Nanobody design against a Terrabacteria phosphoribosyltransferase

The nanobody covers a patch of this phosphoribosyltransferase made of strands and loops near the end of the chain, bordered by helices. The surface mixes hydrophobic side chains, acidic groups and exposed backbone. Structures and outcomes alike are computed, so every effect on binding reflects a model's judgement of the interface rather than a measurement.

Target: MKLLSEEEIGFKDKKIFKLSWENFECFADVIVKDIMSNNLHLEEVCLLGTARGALPLLTYVSHQTGIRDISIMQLKMTDSDTPFDYGEVSVLLKSLRDEFTKFIVLEDIIYKGQTVGEIQKELKKENKKIVEIYSLVIDEGYDNKLITIPIKSVSIIEKEKWVIFPWENNEINYNNDLNL

Starting nanobody: QVQLQESGGGLVQAGGSLRLSCAASGHTDTIRMYGWFRQAPGKEREFVGAIRWSTGSTSYADSVKDRFTISRDNAKNTVYLEMNNLKPEDTAVYYCAASRFYRGLRDIEGGADYWGQGTQVTVSS

Folding the sequences together gives this model.
Amino acid sequence: MKLLSEEEIGFKDKKIFKLSWENFECFADVIVKDIMSNNLHLEEVCLLGTARGALPLLTYVSHQTGIRDISIMQLKMTDSDTPFDYGEVSVLLKSLRDEFTKFIVLEDIIYKGQTVGEIQKELKKENKKIVEIYSLVIDEGYDNKLITIPIKSVSIIEKEKWVIFPWENNEINYNNDLNL
Amino acid sequence: QVQLQESGGGLVQAGGSLRLSCAASGHTDTIRMYGWFRQAPGKEREFVGAIRWSTGSTSYADSVKDRFTISRDNAKNTVYLEMNNLKPEDTAVYYCAASRFYRGLRDIEGGADYWGQGTQVTVSS
């Protein structure tokens, strides 16, 4: 997978890494295969995704694995002067399936792991736990000792690069290929 | 599946050097990270260092930083651990591990999919 970025970003002229829908499908299939091959009793597991960025992955994985039970969180980060270094995290929406205690967390991208950290905290309050964490992309500089479950990420980007996913439709021309 | 084979262990005097190899075979194109671990008699296995295959980025335990270096040879599907200025406390069985996923460099033990059989390193005083 090869990334190409040409856009000036609002912070420090960082390069932009763009994912295609084809890249998304390929990466998500790696996650699906791993879920189907591990020793988890899938009927006891609920998928958990964060709105909005992880919802396409959540939907795809749910359909491809047959795990129909899903939960959603929406988190809010306070503003920060430092790119990729978010402030405090608060929960805007939490819809956790009561009958489940084991959760597979799905993320689009992990930079410092603040979102996963908040998910871990929120699940612990309800005596629930994370059994796996998957992401499509992880930042090369990721090092978060507070996350107790090792993350499984399909792809990696250079430290603190900006990533645009195919559903985001920002200022990106979809006719320009991402070489992932 | 992937098989990992360590080699290069042996007996060395304190202050000496050794280079360990971890040769990977099988479906190696699925490997994203390699790690080195060691276990001394009567102790728990401990992290030594790790390397991400695609970027070559590395991290090391504080006890071996500046003395040990991890490198790779893409063509041979082999990861190396170069150990310099060896000390008696470096005596251990050294293990290679591999993961099919990227993760934090210090987190590879919890997510390693494959482990080698280990190679003994003995450092005499």
């Amino acid at each position: 997978m090869k990334l190409l970025s040409e856009e000036e970003i609002g912070f420090k002229d960082k390069k932009i890494f763009k994912l295609s829908w084809e890249n998304f499908e390929c990466f998500a299939d790696v996650i699906v295969k791993d879920i189907m091959s591990n020793n988890l009793h899938l009927e006891e597991v609920c998928l958990l995704g964060t709105a909005r960025g992880a919802l396409p992955l959540l939907t795809y994985v749910s359909h491809q694995t047959g795990i129909r039970d899903i939960s959603i969180m929406q988190l809010k980060m306070t503003d920060s002067d430092t790119p990729f270094d978010y402030g405090e995290v608060s929960v805007l929406l939490k819809s956790l399936r009561d009958e489940f205690t084991k959760f597979i967390v799905l993320e689009d991208i992990i930079y410092k792991g603040q979102t996963v950290g908040e998910i871990q905290k929120e699940l612990k309050k309800e005596n629930k736990k994370i059994v796996e964490i998957y992401s499509l992309v992880i930042d090369e500089g990721y090092d978060n000792k507070l996350i107790t479950i090792p993350i499984k990420s399909v792809s990696i980007i250079e430290k603190e690069k900006w990533v645009i996913f195919p559903w985001e439709n920002n200022e990106i021309n979809y006719n320009n290929d991402l070489n992932l | 599946q992937v098989q990992l084979q360590e080699s290069g262990g042996g007996l060395v005097q304190a202050g000496g050097s050794l280079r360990l190899s971890c040769a990977a075979s099988g479906h190696t194109d699925t490997i994203r990270m390699y790690g080195w671990f060691r276990q001394a008699p009567g102790k728990e296995r401990e992290f030594v260092g790790a390397i991400r295959w695609s970027t070559g980025s590395t991290s090391y335990a504080d006890s071996v930083k500046d003395r040990f270096t991890i490198s790779r040879d893409n063509a041979k599907n082999t990861v190396y651990l170069e150990m310099n200025n060896l000390k008696p406390e470096d005596t251990a069985v050294y293990y290679c591990a591999a993961s099919r996923f990227y993760r934090g460099l210090r987190d590879i033990e919890g997510g390693a999919d494959y482990w080698g059989q280990g190679t003994q390193v003995t450092v005499s005083s």

Numbering runs sequentially along each chain, with no antibody scheme. At the start, the binder's CDR1 residue R32 hydrogen-bonds to the backbone of target V154, while R52, T55 and S57 of CDR2 gather around target E140. In CDR3, R100 forms a salt bridge with target D34, and F101 and Y102 lie along the target's K152 to I156 stretch. Each change is made to the binder and compared with the incumbent, the best design so far.

1. Y102→L is predicted to weaken binding greatly. The CDR3 tyrosine rests against target V154, S155 and I156 and shares a backbone hydrogen bond with S153. With leucine the binder cannot be placed reliably, which suggests that hydrophobicity alone does not replace the broad ring.

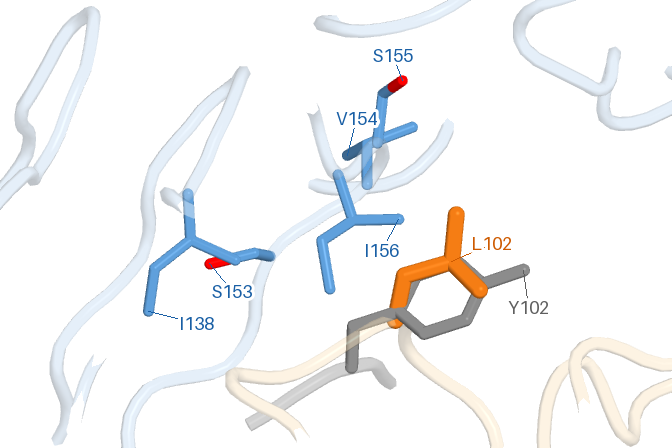
Y102→L beside target S153 to I156, with the old side chain gray, the new one orange and target residues blue. The close-ups each come from a single predicted structure, whose polar contacts are dashed; some don't hold up in repeat predictions, and the text doesn't count them.

2. With F101→L, computed binding goes down sharply. This CDR3 phenylalanine nestles among target V30, D34, Y134 and K152 to V154. The leucine variant has no dependable placement, perhaps because the smaller side chain fits the site poorly.

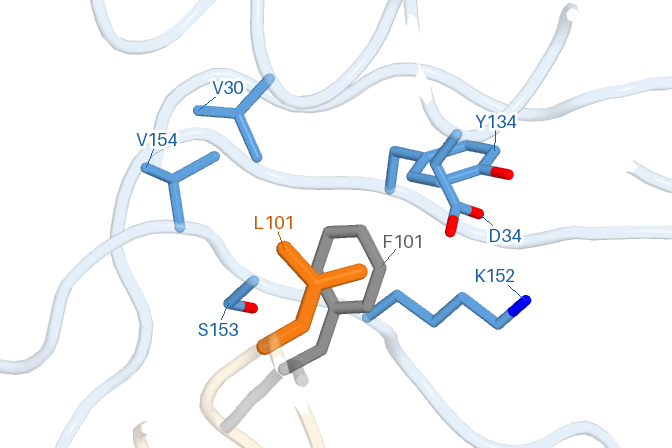
F101→L among target V30, D34, Y134 and K152 to V154.

3. S57→Y is predicted to be strongly deleterious. The CDR2 serine touches and hydrogen-bonds to target E140, whereas the variant's binding position is uncertain. Tyrosine also has a hydroxyl, but probably holds it too far out to do the same job.

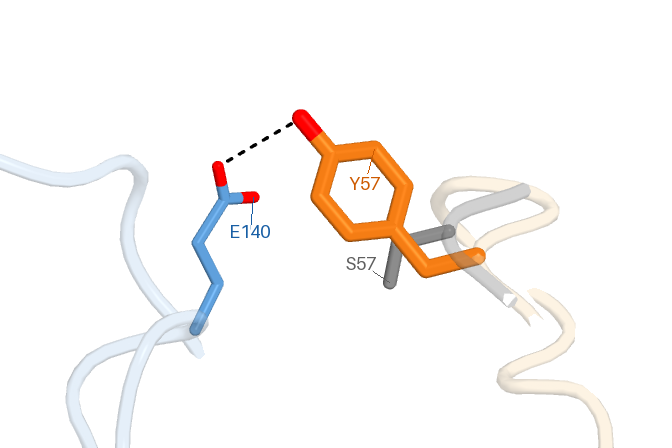
S57→Y next to target E140.

4. S54→R makes the modelled interaction stronger and joins the incumbent. Serine at this CDR2 position only grazes target I156. Arginine lies against I156 and E6, hydrogen-bonds to the I156 backbone and forms a salt bridge with E158. A long, positive side chain appears to suit this hydrophobic spot with acidic neighbours.

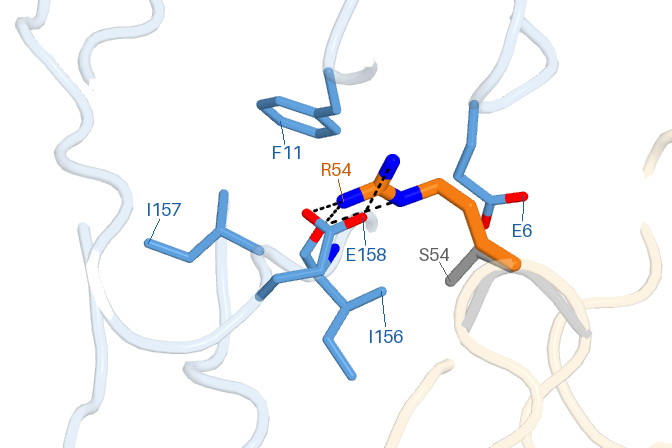
S54→R near target E6, I156 and E158, with the old binder laid onto the new pose.

5. Y102→R is far inferior by the score. In the incumbent, the tyrosine covers target S153 to I156 and also hydrogen-bonds to E6. Arginine might seem a good partner for that glutamate, yet the model finds no convincing complex, again pointing to a need for the ring.

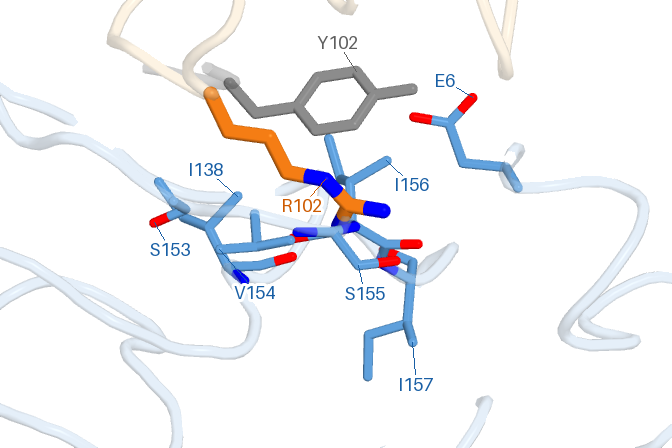
Y102→R near target E6 and S153 to I156, with the variant laid onto the earlier design's pose.

6. R106→E is predicted to be neutral and is not kept. The CDR3 arginine forms a salt bridge with target D143 but sits near the positive K145. Glutamate merely brushes K145, so the lost attraction and the relieved repulsion may cancel.

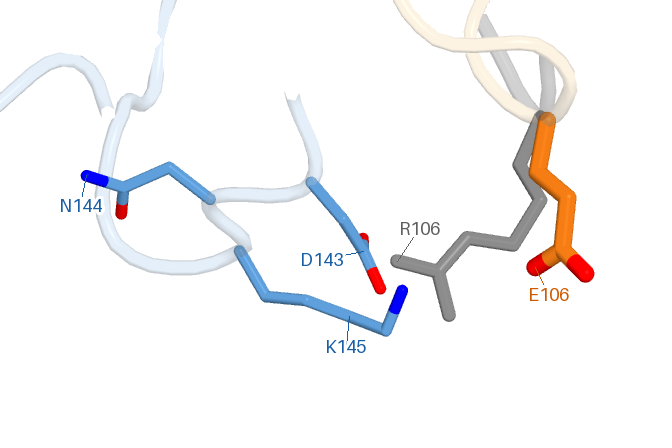
R106→E beside target D143, N144 and K145.

7. Computed binding goes up with L105→F, which is carried forward. Neither side chain at this CDR3 position makes lasting contact with the target, and binder R54 stops resting against target E6. The contacts do not explain the gain, though an effect on loop shape is possible.

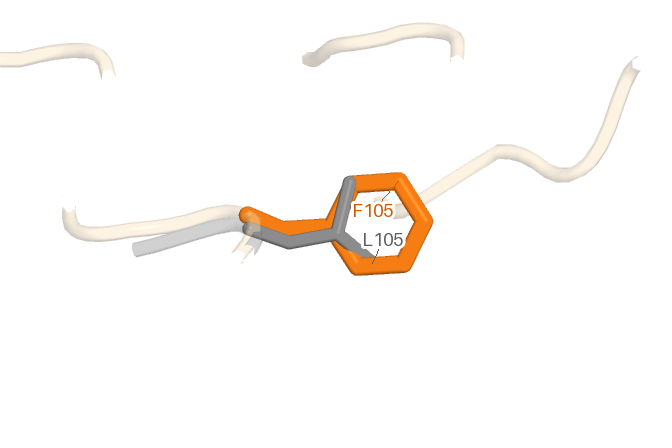
L105→F, with no target residue close enough to be drawn.

8. The modelled interaction gets much weaker with S57→P. Proline gives up the hydrogen bond to target E140, binder T55 also lets go of E140, and R54 leaves target I156. Binder D113 moves near the similarly charged target D34. Together with trial 3, this suggests that CDR2 relies on a small hydrogen-bond donor here.

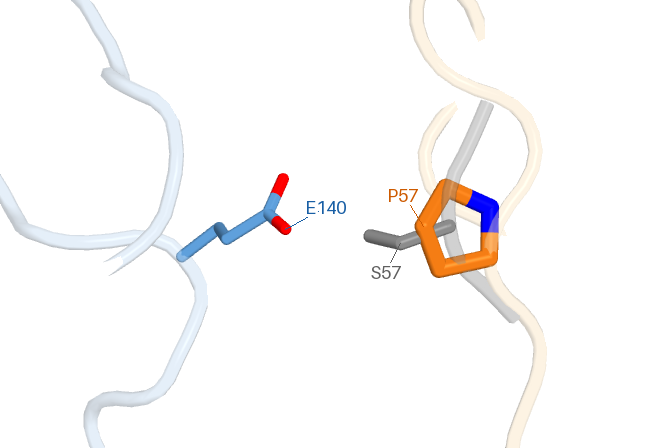
S57→P next to target E140.

9. R54→V is predicted to weaken binding. Arginine leans on target I156, while valine makes no consistent contact with the target. Like the original serine, it is probably too short.

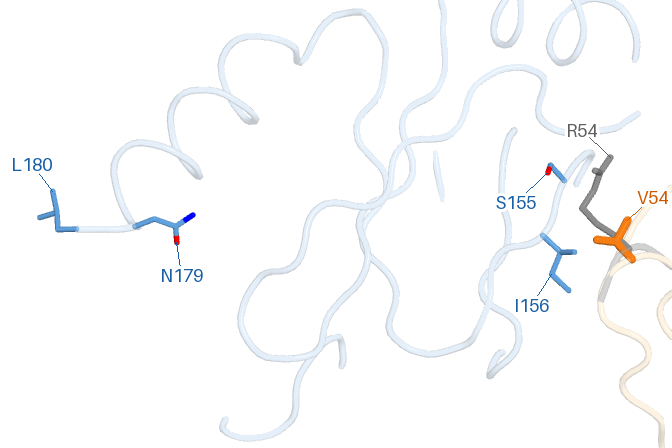
R54→V near target S155, I156, N179 and L180.

10. R54→Y is also inferior by the score. Despite its size, tyrosine fails to keep the contact with target I156. Elsewhere, binder Y102 reaches target I138, and binder D113 approaches the negative target D34. Position 54 seems to need arginine's flexible reach or charge more than bulk.

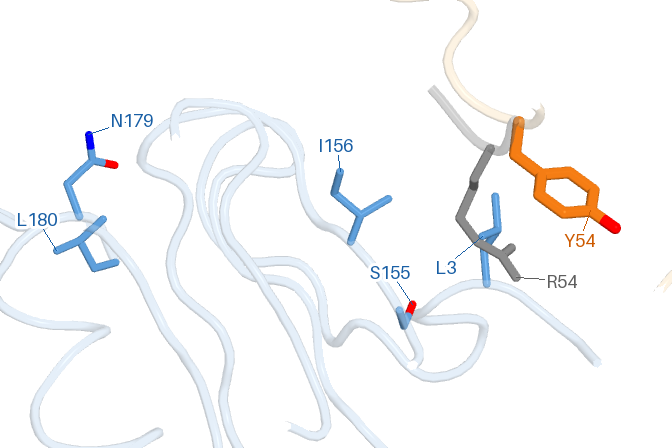
R54→Y near target L3, S155, I156, N179 and L180.

11. R52→L lowers computed binding. Leucine keeps this CDR2 position against target I156 but cannot make arginine's salt bridge with E140 or its hydrogen bond to the E140 backbone, the likely source of the cost. Binder T55 also loosens against E140, D107 leaves target P150, and R100 nears the positive target K152.

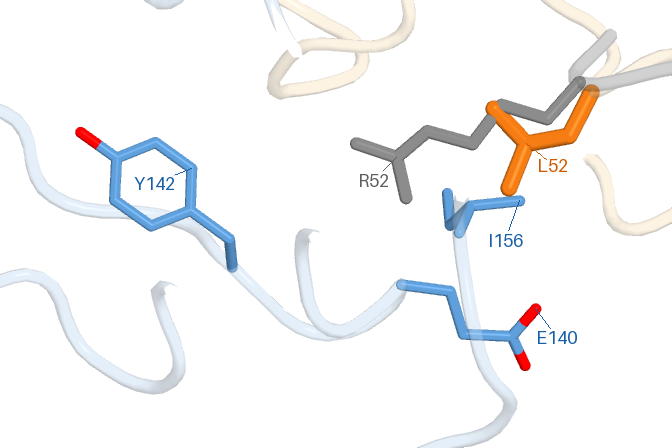
R52→L beside target E140, Y142 and I156.

12. Y102→N is predicted to be highly deleterious. Asparagine retains the backbone bond to target S153 and adds a hydrogen bond to the V154 backbone, but no longer lies against V154 and S155. Binder R52 trades its salt bridge with target E140 for simple contact, and R54 leaves I156. An extra hydrogen bond apparently cannot make up for the ring's coverage.

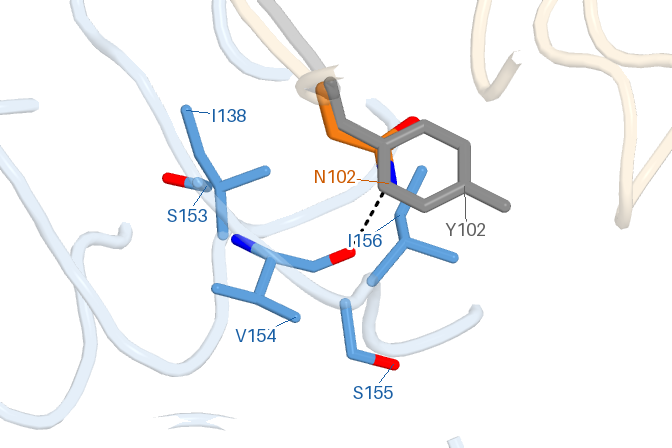
Y102→N along target S153 to I156.

13. With F101→Y, the modelled interaction gets far weaker. The added hydroxyl hydrogen-bonds to target D34, and the ring still touches V30 and K152, but it loses Y134, S153 and V154. Given the leucine result, the site appears closely matched to phenylalanine's shape and nonpolar character.

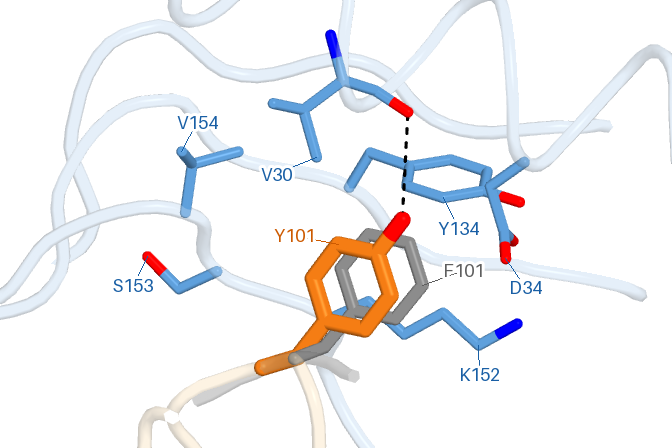
F101→Y among target V30, D34, Y134 and K152 to V154.

14. D107→S sends computed binding steeply down. The CDR3 aspartate hydrogen-bonds to target N144 and rests against P150, and serine holds neither. Binder R52 gains a hydrogen bond to the target Y142 backbone, which does not compensate. Serine may lack the reach or the accepting carboxylate needed here.

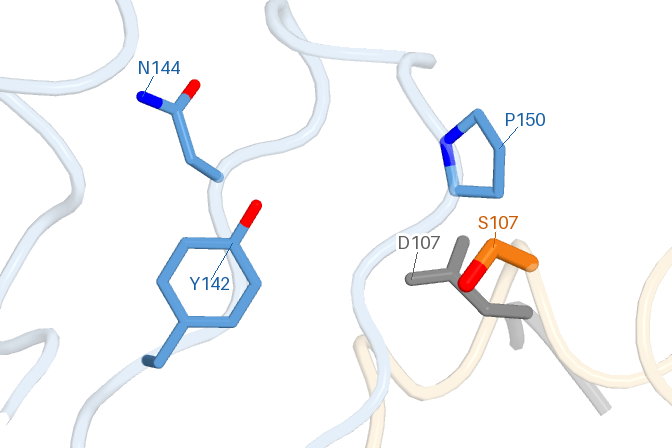
D107→S near target Y142, N144 and P150.

15. D107→I is predicted to weaken binding severely. Isoleucine cannot hydrogen-bond to target N144 through its side chain, and it loses P150 as well. Nonpolar bulk seems no substitute for aspartate's polar link.

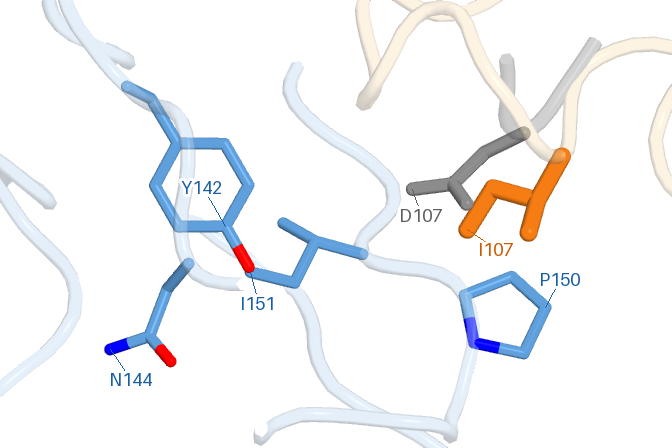
D107→I near target Y142, N144, P150 and I151.

16. R103→T is predicted to be beneficial and enters the incumbent. The CDR3 arginine sits close to the positive target K152, whereas threonine settles against I151 and hydrogen-bonds to its backbone. Binder R54 gains a salt bridge with target E6, while Y102 eases off S153. Both the relief of repulsion and the new bonds plausibly contribute.

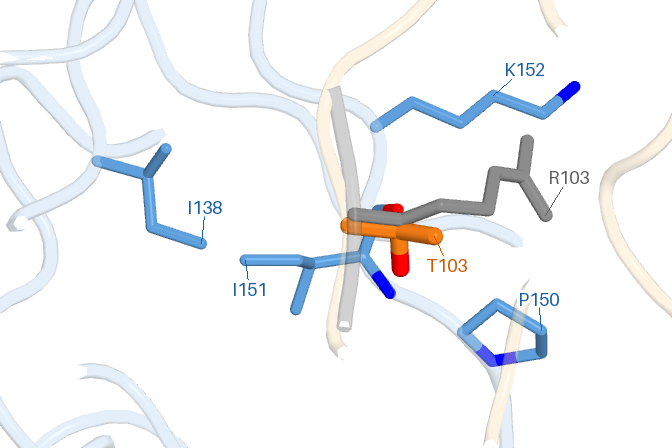
R103→T beside target I138, P150, I151 and K152.

17. D107→T makes the modelled interaction weaker. Threonine touches target T148 and P150 but loses N144. Binder R32 releases target V154, R54 loses its salt bridge with E6, and R106 nears the positive K145. Keeping P150 may explain why the cost is smaller than for serine or isoleucine, but every replacement tried forfeits the N144 hydrogen bond.

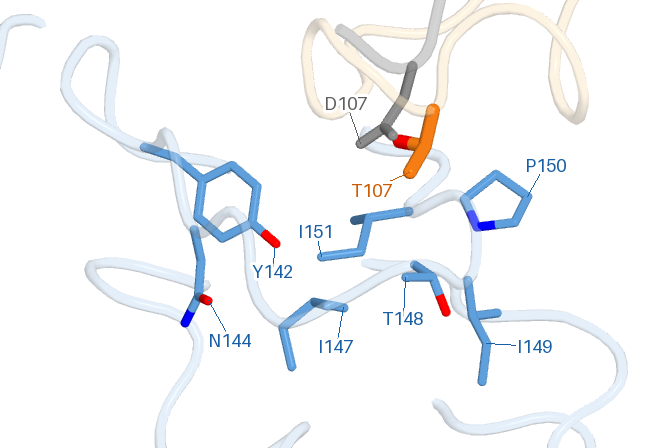
D107→T near target N144, T148 and P150.

The best design overall carries S54→R/L105→F/R103→T. It is far superior to the start by the score, and its interface is predicted with confidence.

Final nanobody: QVQLQESGGGLVQAGGSLRLSCAASGHTDTIRMYGWFRQAPGKEREFVGAIRWRTGSTSYADSVKDRFTISRDNAKNTVYLEMNNLKPEDTAVYYCAASRFYTGFRDIEGGADYWGQGTQVTVSS

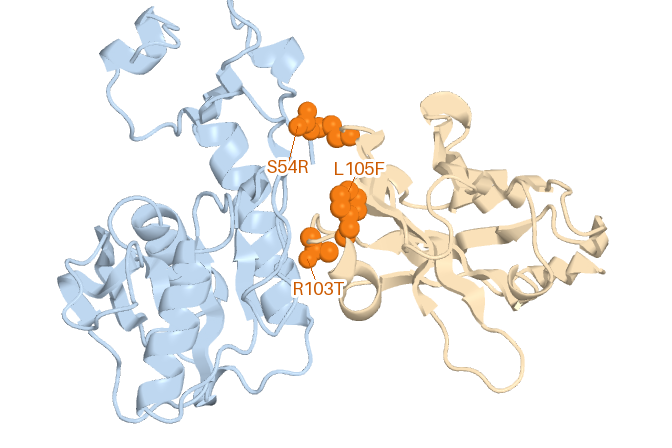
The whole final complex, with the target pale blue, the binder pale orange and side chains that differ from the start as orange spheres.

The predictions favor an aromatic core in the binder's CDR3: phenylalanine at 101 among target V30, Y134 and V154, and tyrosine at 102 along S153 to I156. Beside them, they favor a small, polar threonine at 103 for the target I151 backbone and aspartate at 107 for N144. Phenylalanine at 105 helps for reasons the contacts leave open, and 106 tolerates charge reversal.

In CDR2, they favor arginine at 52 and a small serine at 57 for target E140, with arginine at 54 reaching I156 and E6. Binder R32, T55 and R100 keep polar links to target V154, E140 and D34 in the final model, but their importance is untested. The changes to avoid, on these predictions, are replacing either core ring, adding a hydroxyl at 101, putting bulk or proline at 57, giving up either CDR2 arginine or the aspartate at 107, and placing a positive charge at 103 beside target K152.